Designing a minibinder against a SnoaL-like domain-containing protein

The target was a SnoaL-like domain-containing protein from Sphingomonadaceae.

Target sequence: MQDRQEIADILHQYCRGMDLLDLDLLAGAFTEDGFLDIGPDPRLQTRGAGNIYEAMKRMKRFSRSSHHLSNIQIAFESADRARCTSYIMAWHETPDGHTGTMMGQYHDKLVRTPAGWRIAERQLRMSGNDAGFQTNVHKAERNQL

Starting minibinder: MPHITAQEAIQKVEDTFPVDGSILFVLYFAVMESPDARAELLELVERLKDSGLSSDEIEDELDAFVEEIRRRRRR

Co-folded model of the target and the binder:
């Protein structure tokens, strides 16, 4: 289905924007009033593609990165609205040569615009990372058995 | 003076400030091989928590700390 491919393409656009540090490409994945939520504290929540552009300048702290999506699951709510879950594995390198990997999920709301599908809301939920310090994050939950 | 791990020092930063994971990552590597750097970071956290600085100003101070540690290593 062409809509599934377009949604996947926009999710990958965010990753390419991060890895290239192409903030126009990254912010362009969102609607104009898009919302990025990386943690439960309101200061970790950013509304507006322009504000997302500015907030993501912080990725300059890394000299290289590689963001990889998998397990993309799309649920259409209407012709113009969808929800999506994807898994993210993101390798990072610091300027002094240290490396680490973060693992989590994006929980997204997508809308169809005249320009195509765009991310209206993205919530990061963290599964883990190499250093184990994720207390100010939304945690990816597991069923209890 | 009690020795803490790098993870414990970074946990203290995260517990004190709602900062992005990217600063936590660079802080970890700045302090991972030096107990003295960990102690300096904890002293910085104590100064910053009562400072009245904004979140952006807090992150600026943490970035400056990372660069100072890197500068010392470059000699």
């Amino acid at each position: 289905m062409q809509d599934r491919q377009e949604i996947a393409d926009i999710l990958h656009q965010y990753c390419r924007g991060m890895d290239l540090l192409d903030l126009d490409l990254l912010a362009g994945a969102f609607t104009e009033d898009g919302f990025l939520d990386i943690g439960p504290d309101p200061r970790l929540q950013t509304r507006g593609a322009g504000n997302i552009y500015e907030a993501m300048k912080r990725m300059k702290r890394f000299s290289r990165s590689s963001h990889h999506l998998s397990n993309i699951q799309i649920a259409f709510e209407s012709a113009d609205r969808a929800r999506c879950t994807s898994y993210i594995m993101a390798w990072h390198e610091t300027p002094d040569g240290h490396t680490g990997t973060m693992m989590g999920q994006y929980h997204d709301k997508l809308v169809r615009t005249p320009a195509g599908w765009r991310i209206a809301e993205r919530q990061l939920r963290m599964s883990g990372n190499d250093a184990g310090f994720q207390t100010n994050v939304h945690k990816a939950e597991r069923n209890q058995l | 003076m009690p020795h803490i791990t790098a993870q414990e020092a970074i946990q203290k930063v995260e517990d004190t400030f709602p900062v992005d994971g990217s600063i936590l990552f660079v802080l970890y590597f700045a302090v991972m091989e030096s107990p003295d750097a960990r102690a300096e970071l904890l002293e910085l956290v104590e100064r910053l928590k009562d400072s009245g600085l904004s979140s952006d100003e807090i992150e600026d101070e943490l970035d400056a700390f990372v660069e100072e540690i890197r500068r010392r290593r470059r000699r």

Every structure and binding outcome here came from prediction, and none from measurement.

Design 1. As far as predicted binding went, L24E was neutral. In the binder's second helix, L24 had rested against the target's F133, whereas glutamate only grazed F133 and T135. Giving up that greasy contact cost nothing evident, so the starting sequence remained the parent, the best design so far and the one the next substitution was made in.

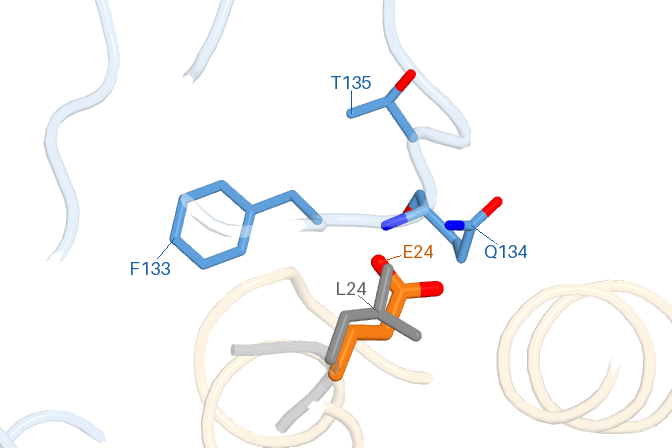
L24E near target F133, Q134 and T135, with the old side chain in gray, the new one in orange and target residues in blue. The close-ups each come from a single predicted structure, whose polar contacts are dashed; the text counts only contacts that most of the models share.

Design 2. When introduced into this binder, D63N impaired predicted binding. D63, in the fourth helix, had formed a salt bridge with the target's R61. Asparagine has nearly the same shape but no charge, and it managed only a hydrogen bond. New contacts elsewhere, including one from binder D15 to target T135, apparently did not compensate, and we kept the aspartate.

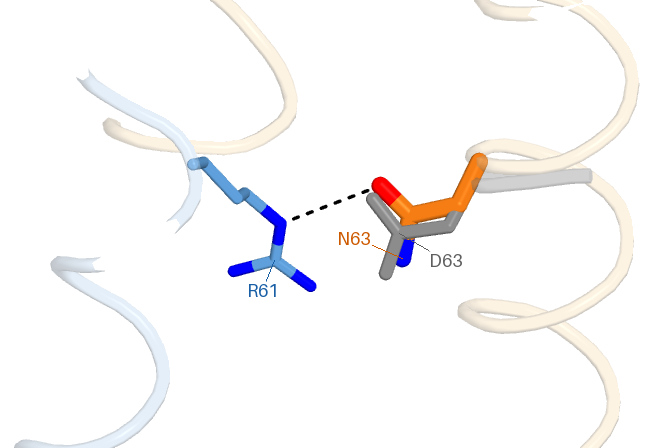
D63N beside target R61.

Design 3. With D63S, affinity was expected to fall sharply. Serine, uncharged and shorter still, hardly reached the target's R61. A salt bridge appeared between binder D56 and target R43, but it seemed a poor replacement for the one lost. The parent stood.

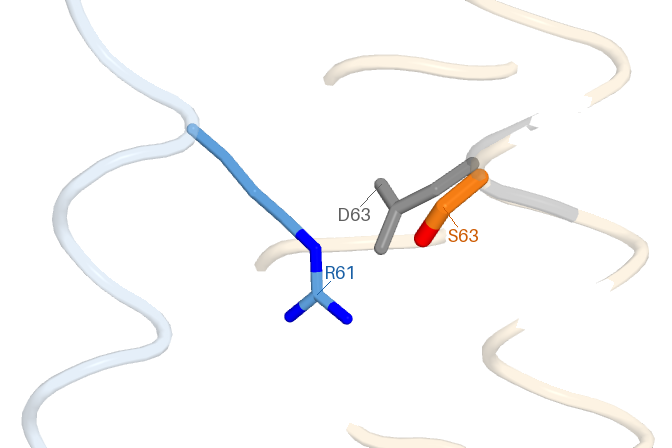
D63S beside target R61.

Design 4. The E14Q variant outperformed the parent in predicted binding. In the first helix, E14 had lain along the target's T135 and N136, hydrogen bonding to the N136 backbone. Glutamine instead lay against F133 and T135 and hydrogen bonded to T135. An amide can donate hydrogen bonds as well as accept them, which may suit this loop better than a carboxylate does. This became the parent.

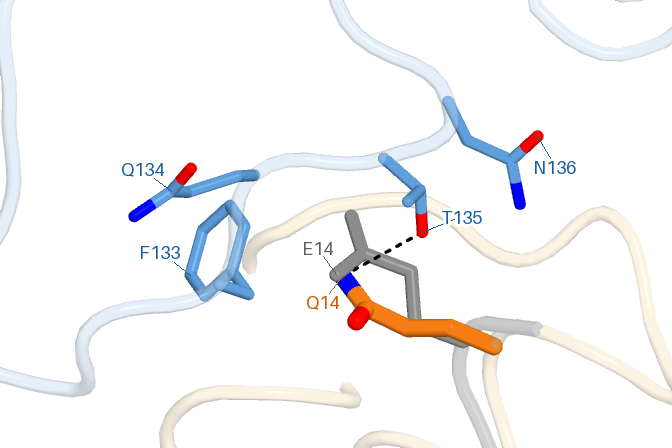
E14Q with target F133, Q134, T135 and N136.

Design 5. M32K was a probable improvement on the target. M32, in the second helix, had only brushed the target's H98, and lysine found no lasting partner, so local contacts did not explain the gain. Elsewhere, binder Q7 and Y28 picked up target F133, and binder Q14 gained a hydrogen bond to the target's N136 backbone, so the effect may have been indirect. We carried M32K forward with E14Q.

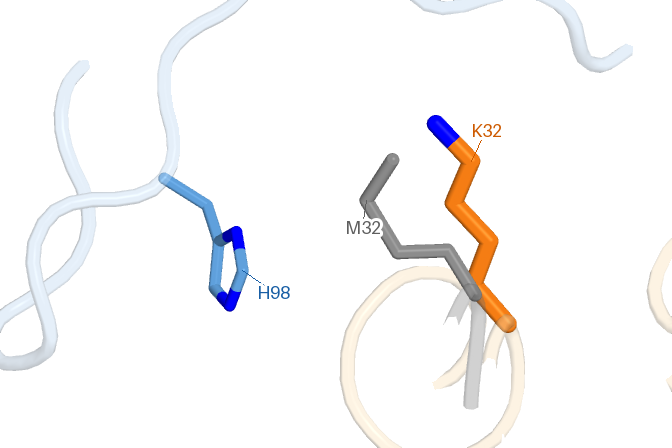
M32K near target H98.

Design 6. Compared with the parent, Y28L was predicted to be weaker. The tyrosine, in the second helix, had leaned on the target's F133, while leucine made just a glancing contact with A131. Binder Q7 also lost F133, although binder L24 gained it. A broad aromatic ring probably covers that phenylalanine better than a shorter, branched side chain can. Y28 stayed.

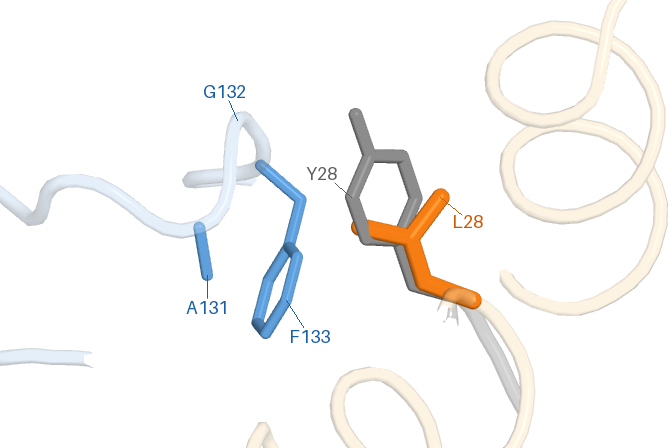
Y28L with target A131, G132 and F133.

Design 7. For modelled binding, D20N was detrimental. From the loop before the binder's second helix, D20 had formed salt bridges with the target's R58 and R61. Asparagine still touched R58 but could form neither bridge. Since the shape hardly changed, the negative charge was the likely reason to keep aspartate here, and we kept it.

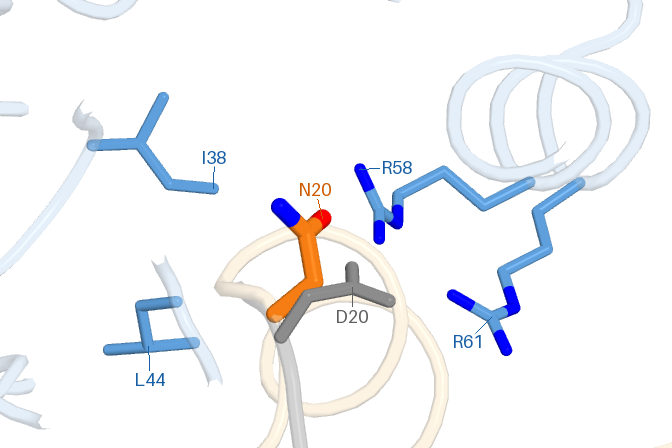
D20N among target I38, L44, R58 and R61.

Design 8. Putting D63H into the binder severely impaired computed binding. Histidine still lay against the target's R61, but the salt bridge was gone, and binder V26 lost its own contact with that arginine. A bulky, mostly neutral ring appeared to be no stand-in for a small anion, and we left it behind.

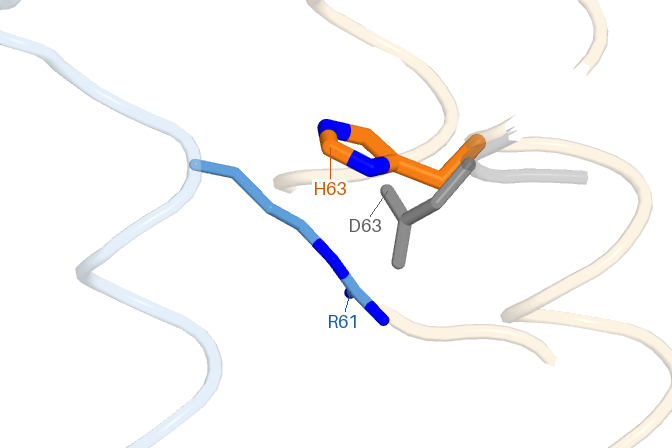
D63H beside target R61.

Design 9. With D63E, affinity was predicted to decrease. Glutamate preserved both the contact and the salt bridge with the target's R61, so charge alone was not enough. Binder V26 again lost touch with R61, suggesting that the extra methylene disturbed the way the binder surrounded this arginine. D63 was retained.

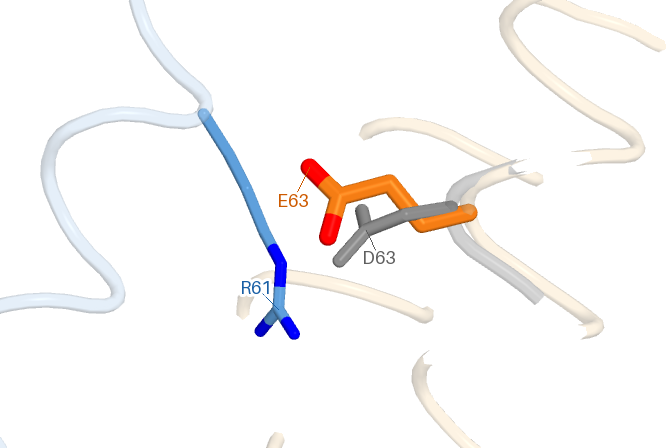
D63E beside target R61.

Design 10. The D63N variant, now made in the parent carrying E14Q+M32K, fell far short of it in predicted binding. As before, the salt bridge to the target's R61 became a hydrogen bond. Taken together, the substitutions at this position suggested a need for both a negative charge and the short reach of aspartate. The parent was unchanged.

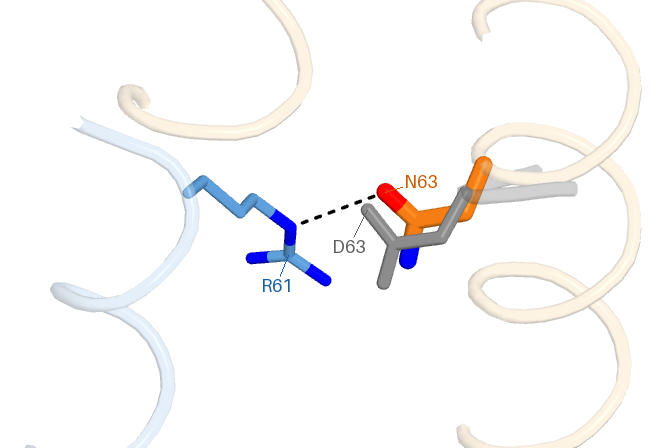
D63N beside target R61, in the E14Q+M32K background.

Design 11. S22Q was a probable impairment, and a large one. Early in the second helix, S22 had hydrogen bonded to the target's R61 and sat against F62. Glutamine spread across target R58, M59 and F62 but lost the hydrogen bond, while binder D20 lost some contact with R58. The longer side chain probably crowded a spot that suited a small hydroxyl. We kept the serine.

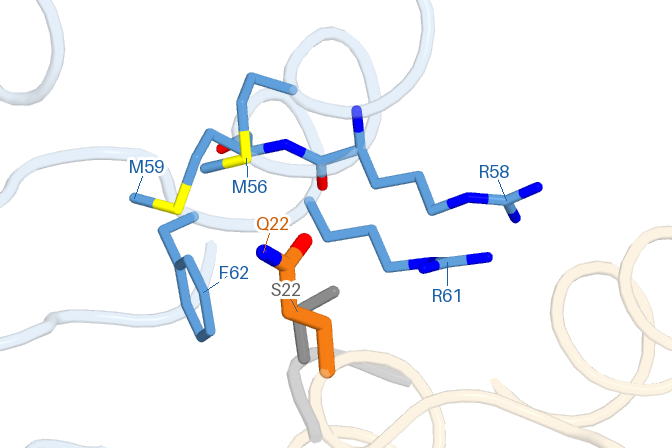
S22Q among target M56, R58, M59, R61 and F62.

Design 12. Against the parent, F29A was computed to be stronger. In the second helix, both the old phenylalanine and the new alanine touched the target's H98. With the ring gone, binder F25 gained contacts with target H92 and H98, and binder L24 with target F133, though binder Q7 lost F133. Removing bulk may have let the helix settle more snugly. The parent now carried E14Q+F29A+M32K.

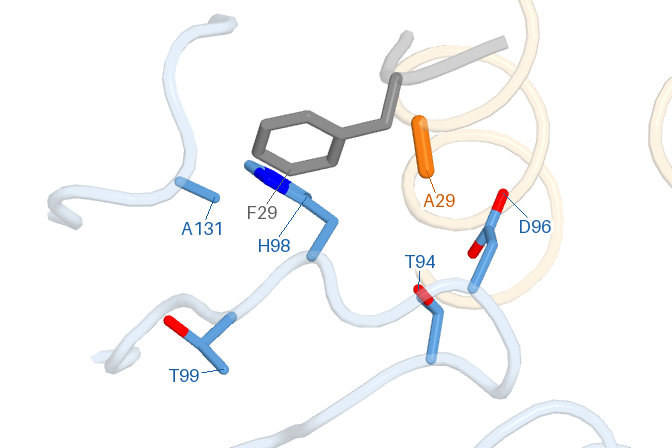
F29A with target T94, D96, H98, T99 and A131.

Design 13. In terms of predicted binding, L24K was highly detrimental. In this parent, L24 lay against the target's F133 and T135, while lysine scarcely met T135. Binder Q7 and Q14 also lost their hydrogen bonds to the target backbone at G132, Q134 and N136. Glutamate had been tolerated here in the starting design, so losing leucine may not be the whole story; the positive charge or the changed background could have mattered. L24 stayed.

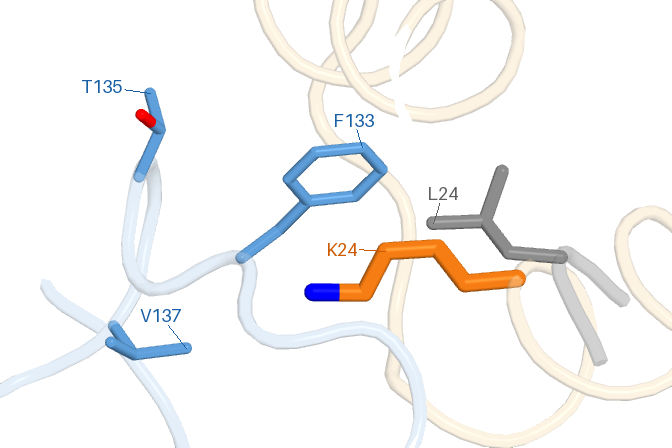
L24K near target F133, T135 and V137.

Design 14. Introducing I10T impaired modelled binding. From the first helix, I10 had pressed against the target's F133, and the smaller, more polar threonine was almost out of contact. That ring probably benefited from hydrophobic cover supplied by the first helix as well as the second. We kept the isoleucine.

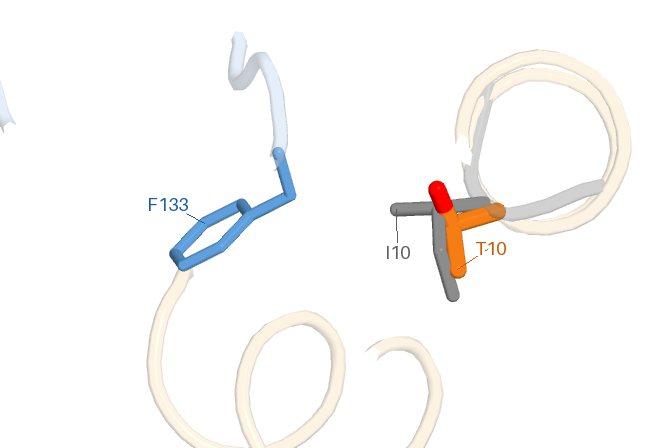
I10T beside target F133.

Design 15. With Q14M, affinity was expected to drop. Methionine lay along the target's T135 and N136 as glutamine had, but it lacked the hydrogen bonds to the backbone of Q134 and N136. Filling the space was apparently insufficient where the target offered exposed peptide groups. Q14 remained.

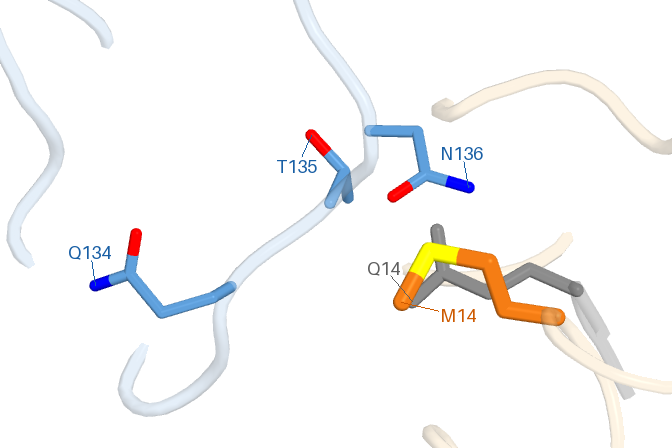
Q14M with target Q134, T135 and N136.

Design 16. The Q7R variant underperformed the parent in computed binding. In the first helix, arginine kept the hydrogen bond that glutamine had made to the target's G132 backbone, so that contact did not explain the loss. Binder L24 slipped off target T135, and binder E59 lost some contact with target R43, perhaps reflecting a small shift of the whole binder. We did not keep it.

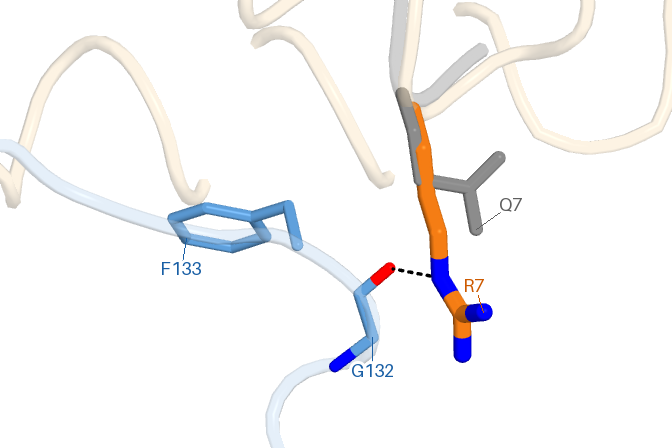
Q7R with target G132 and F133.

Design 17. V26I was probably a wash for binding. Both valine and isoleucine, in the second helix, sat against the target's R61 and T94. There seemed to be room for the extra methyl group but no clear reward for it, and the parent kept its valine.

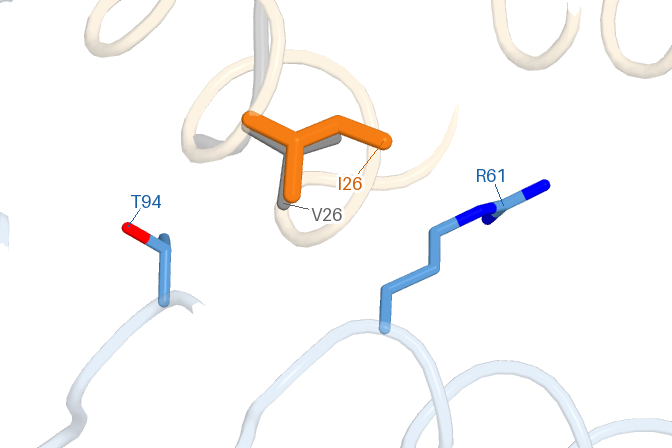
V26I with target R61 and T94.

Design 18. Relative to the parent, F25T was predicted to be weaker. F25 had reached from the second helix to the target's F62, the strand residues H92, T94, H98, T99 and G100, and the loop residues A131 and F133. Threonine retained only F62, H92 and F133. It probably left much of this broad site unfilled, and F25 stayed.

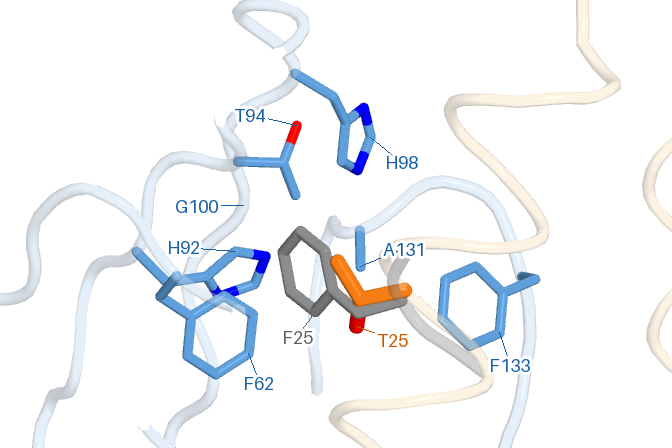
F25T among target F62, H92, T94, H98, G100, A131 and F133.

Design 19. For predicted binding, Q14E was detrimental. Restoring the original glutamate kept the hydrogen bond to the target's N136 backbone and added one to T135, but lost the one to the Q134 backbone. This agreed with designs 4 and 15, and suggested that the position was best served by a side chain both polar and uncharged. We kept the glutamine.

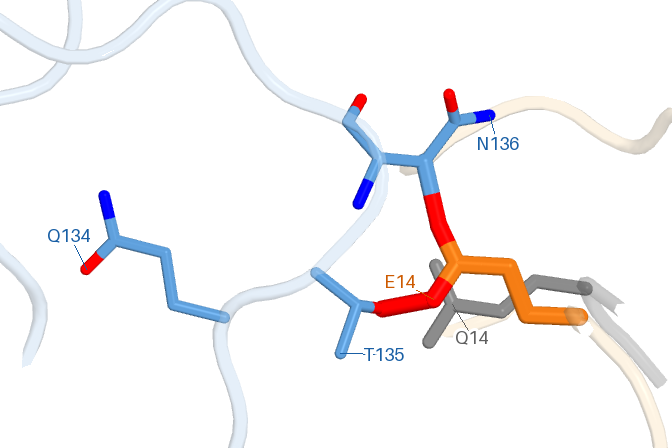
Q14E with target Q134, T135 and N136.

The best design overall was therefore design 12, E14Q+F29A+M32K. It was predicted to bind far better than the starting minibinder, with a confidently modelled interface in which binder K32 now hydrogen bonded to target H98.

Final sequence: MPHITAQEAIQKVQDTFPVDGSILFVLYAAVKESPDARAELLELVERLKDSGLSSDEIEDELDAFVEEIRRRRRR

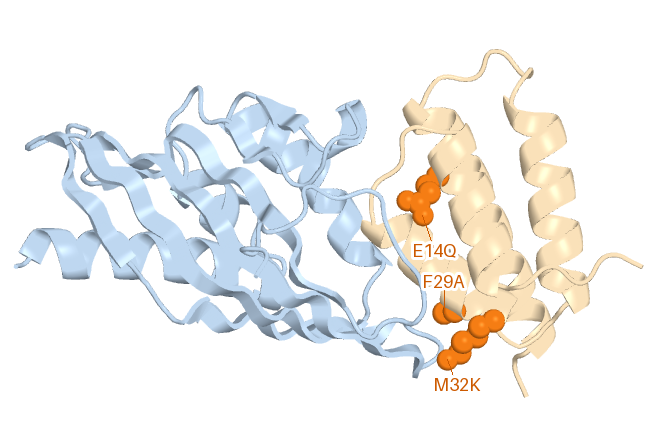
The final complex, with the target in pale blue, the binder in pale orange and the side chains that differ from the start as orange spheres.

So what did this target want from a binder? Around its R58 and R61, the predictions favored short, precisely placed partners: aspartates at binder positions 20 and 63, and serine at 22. Binder D56 and E59 added salt bridges on this basic face, and binder R70 paired with target D96, though none of these was varied.

Across the target's F62, its strand surface and F133, the predictions favored a large aromatic at binder position 25, supported by tyrosine at 28, isoleucine at 10 and either valine or isoleucine at 26. Near target H98, they favored a small alanine at binder position 29 and lysine at 32, the latter for unclear reasons. Along the target loop from G132 to N136, they favored glutamines at binder positions 7 and 14, hydrogen bonding to the backbone.

On the binder, the predictions argued against removing the charge at 20 or 63, lengthening the side chain at 22 or 63, and shrinking it at 10, 25 or 28. They also disfavored methionine or glutamate at 14, arginine at 7 and, especially, lysine at 24.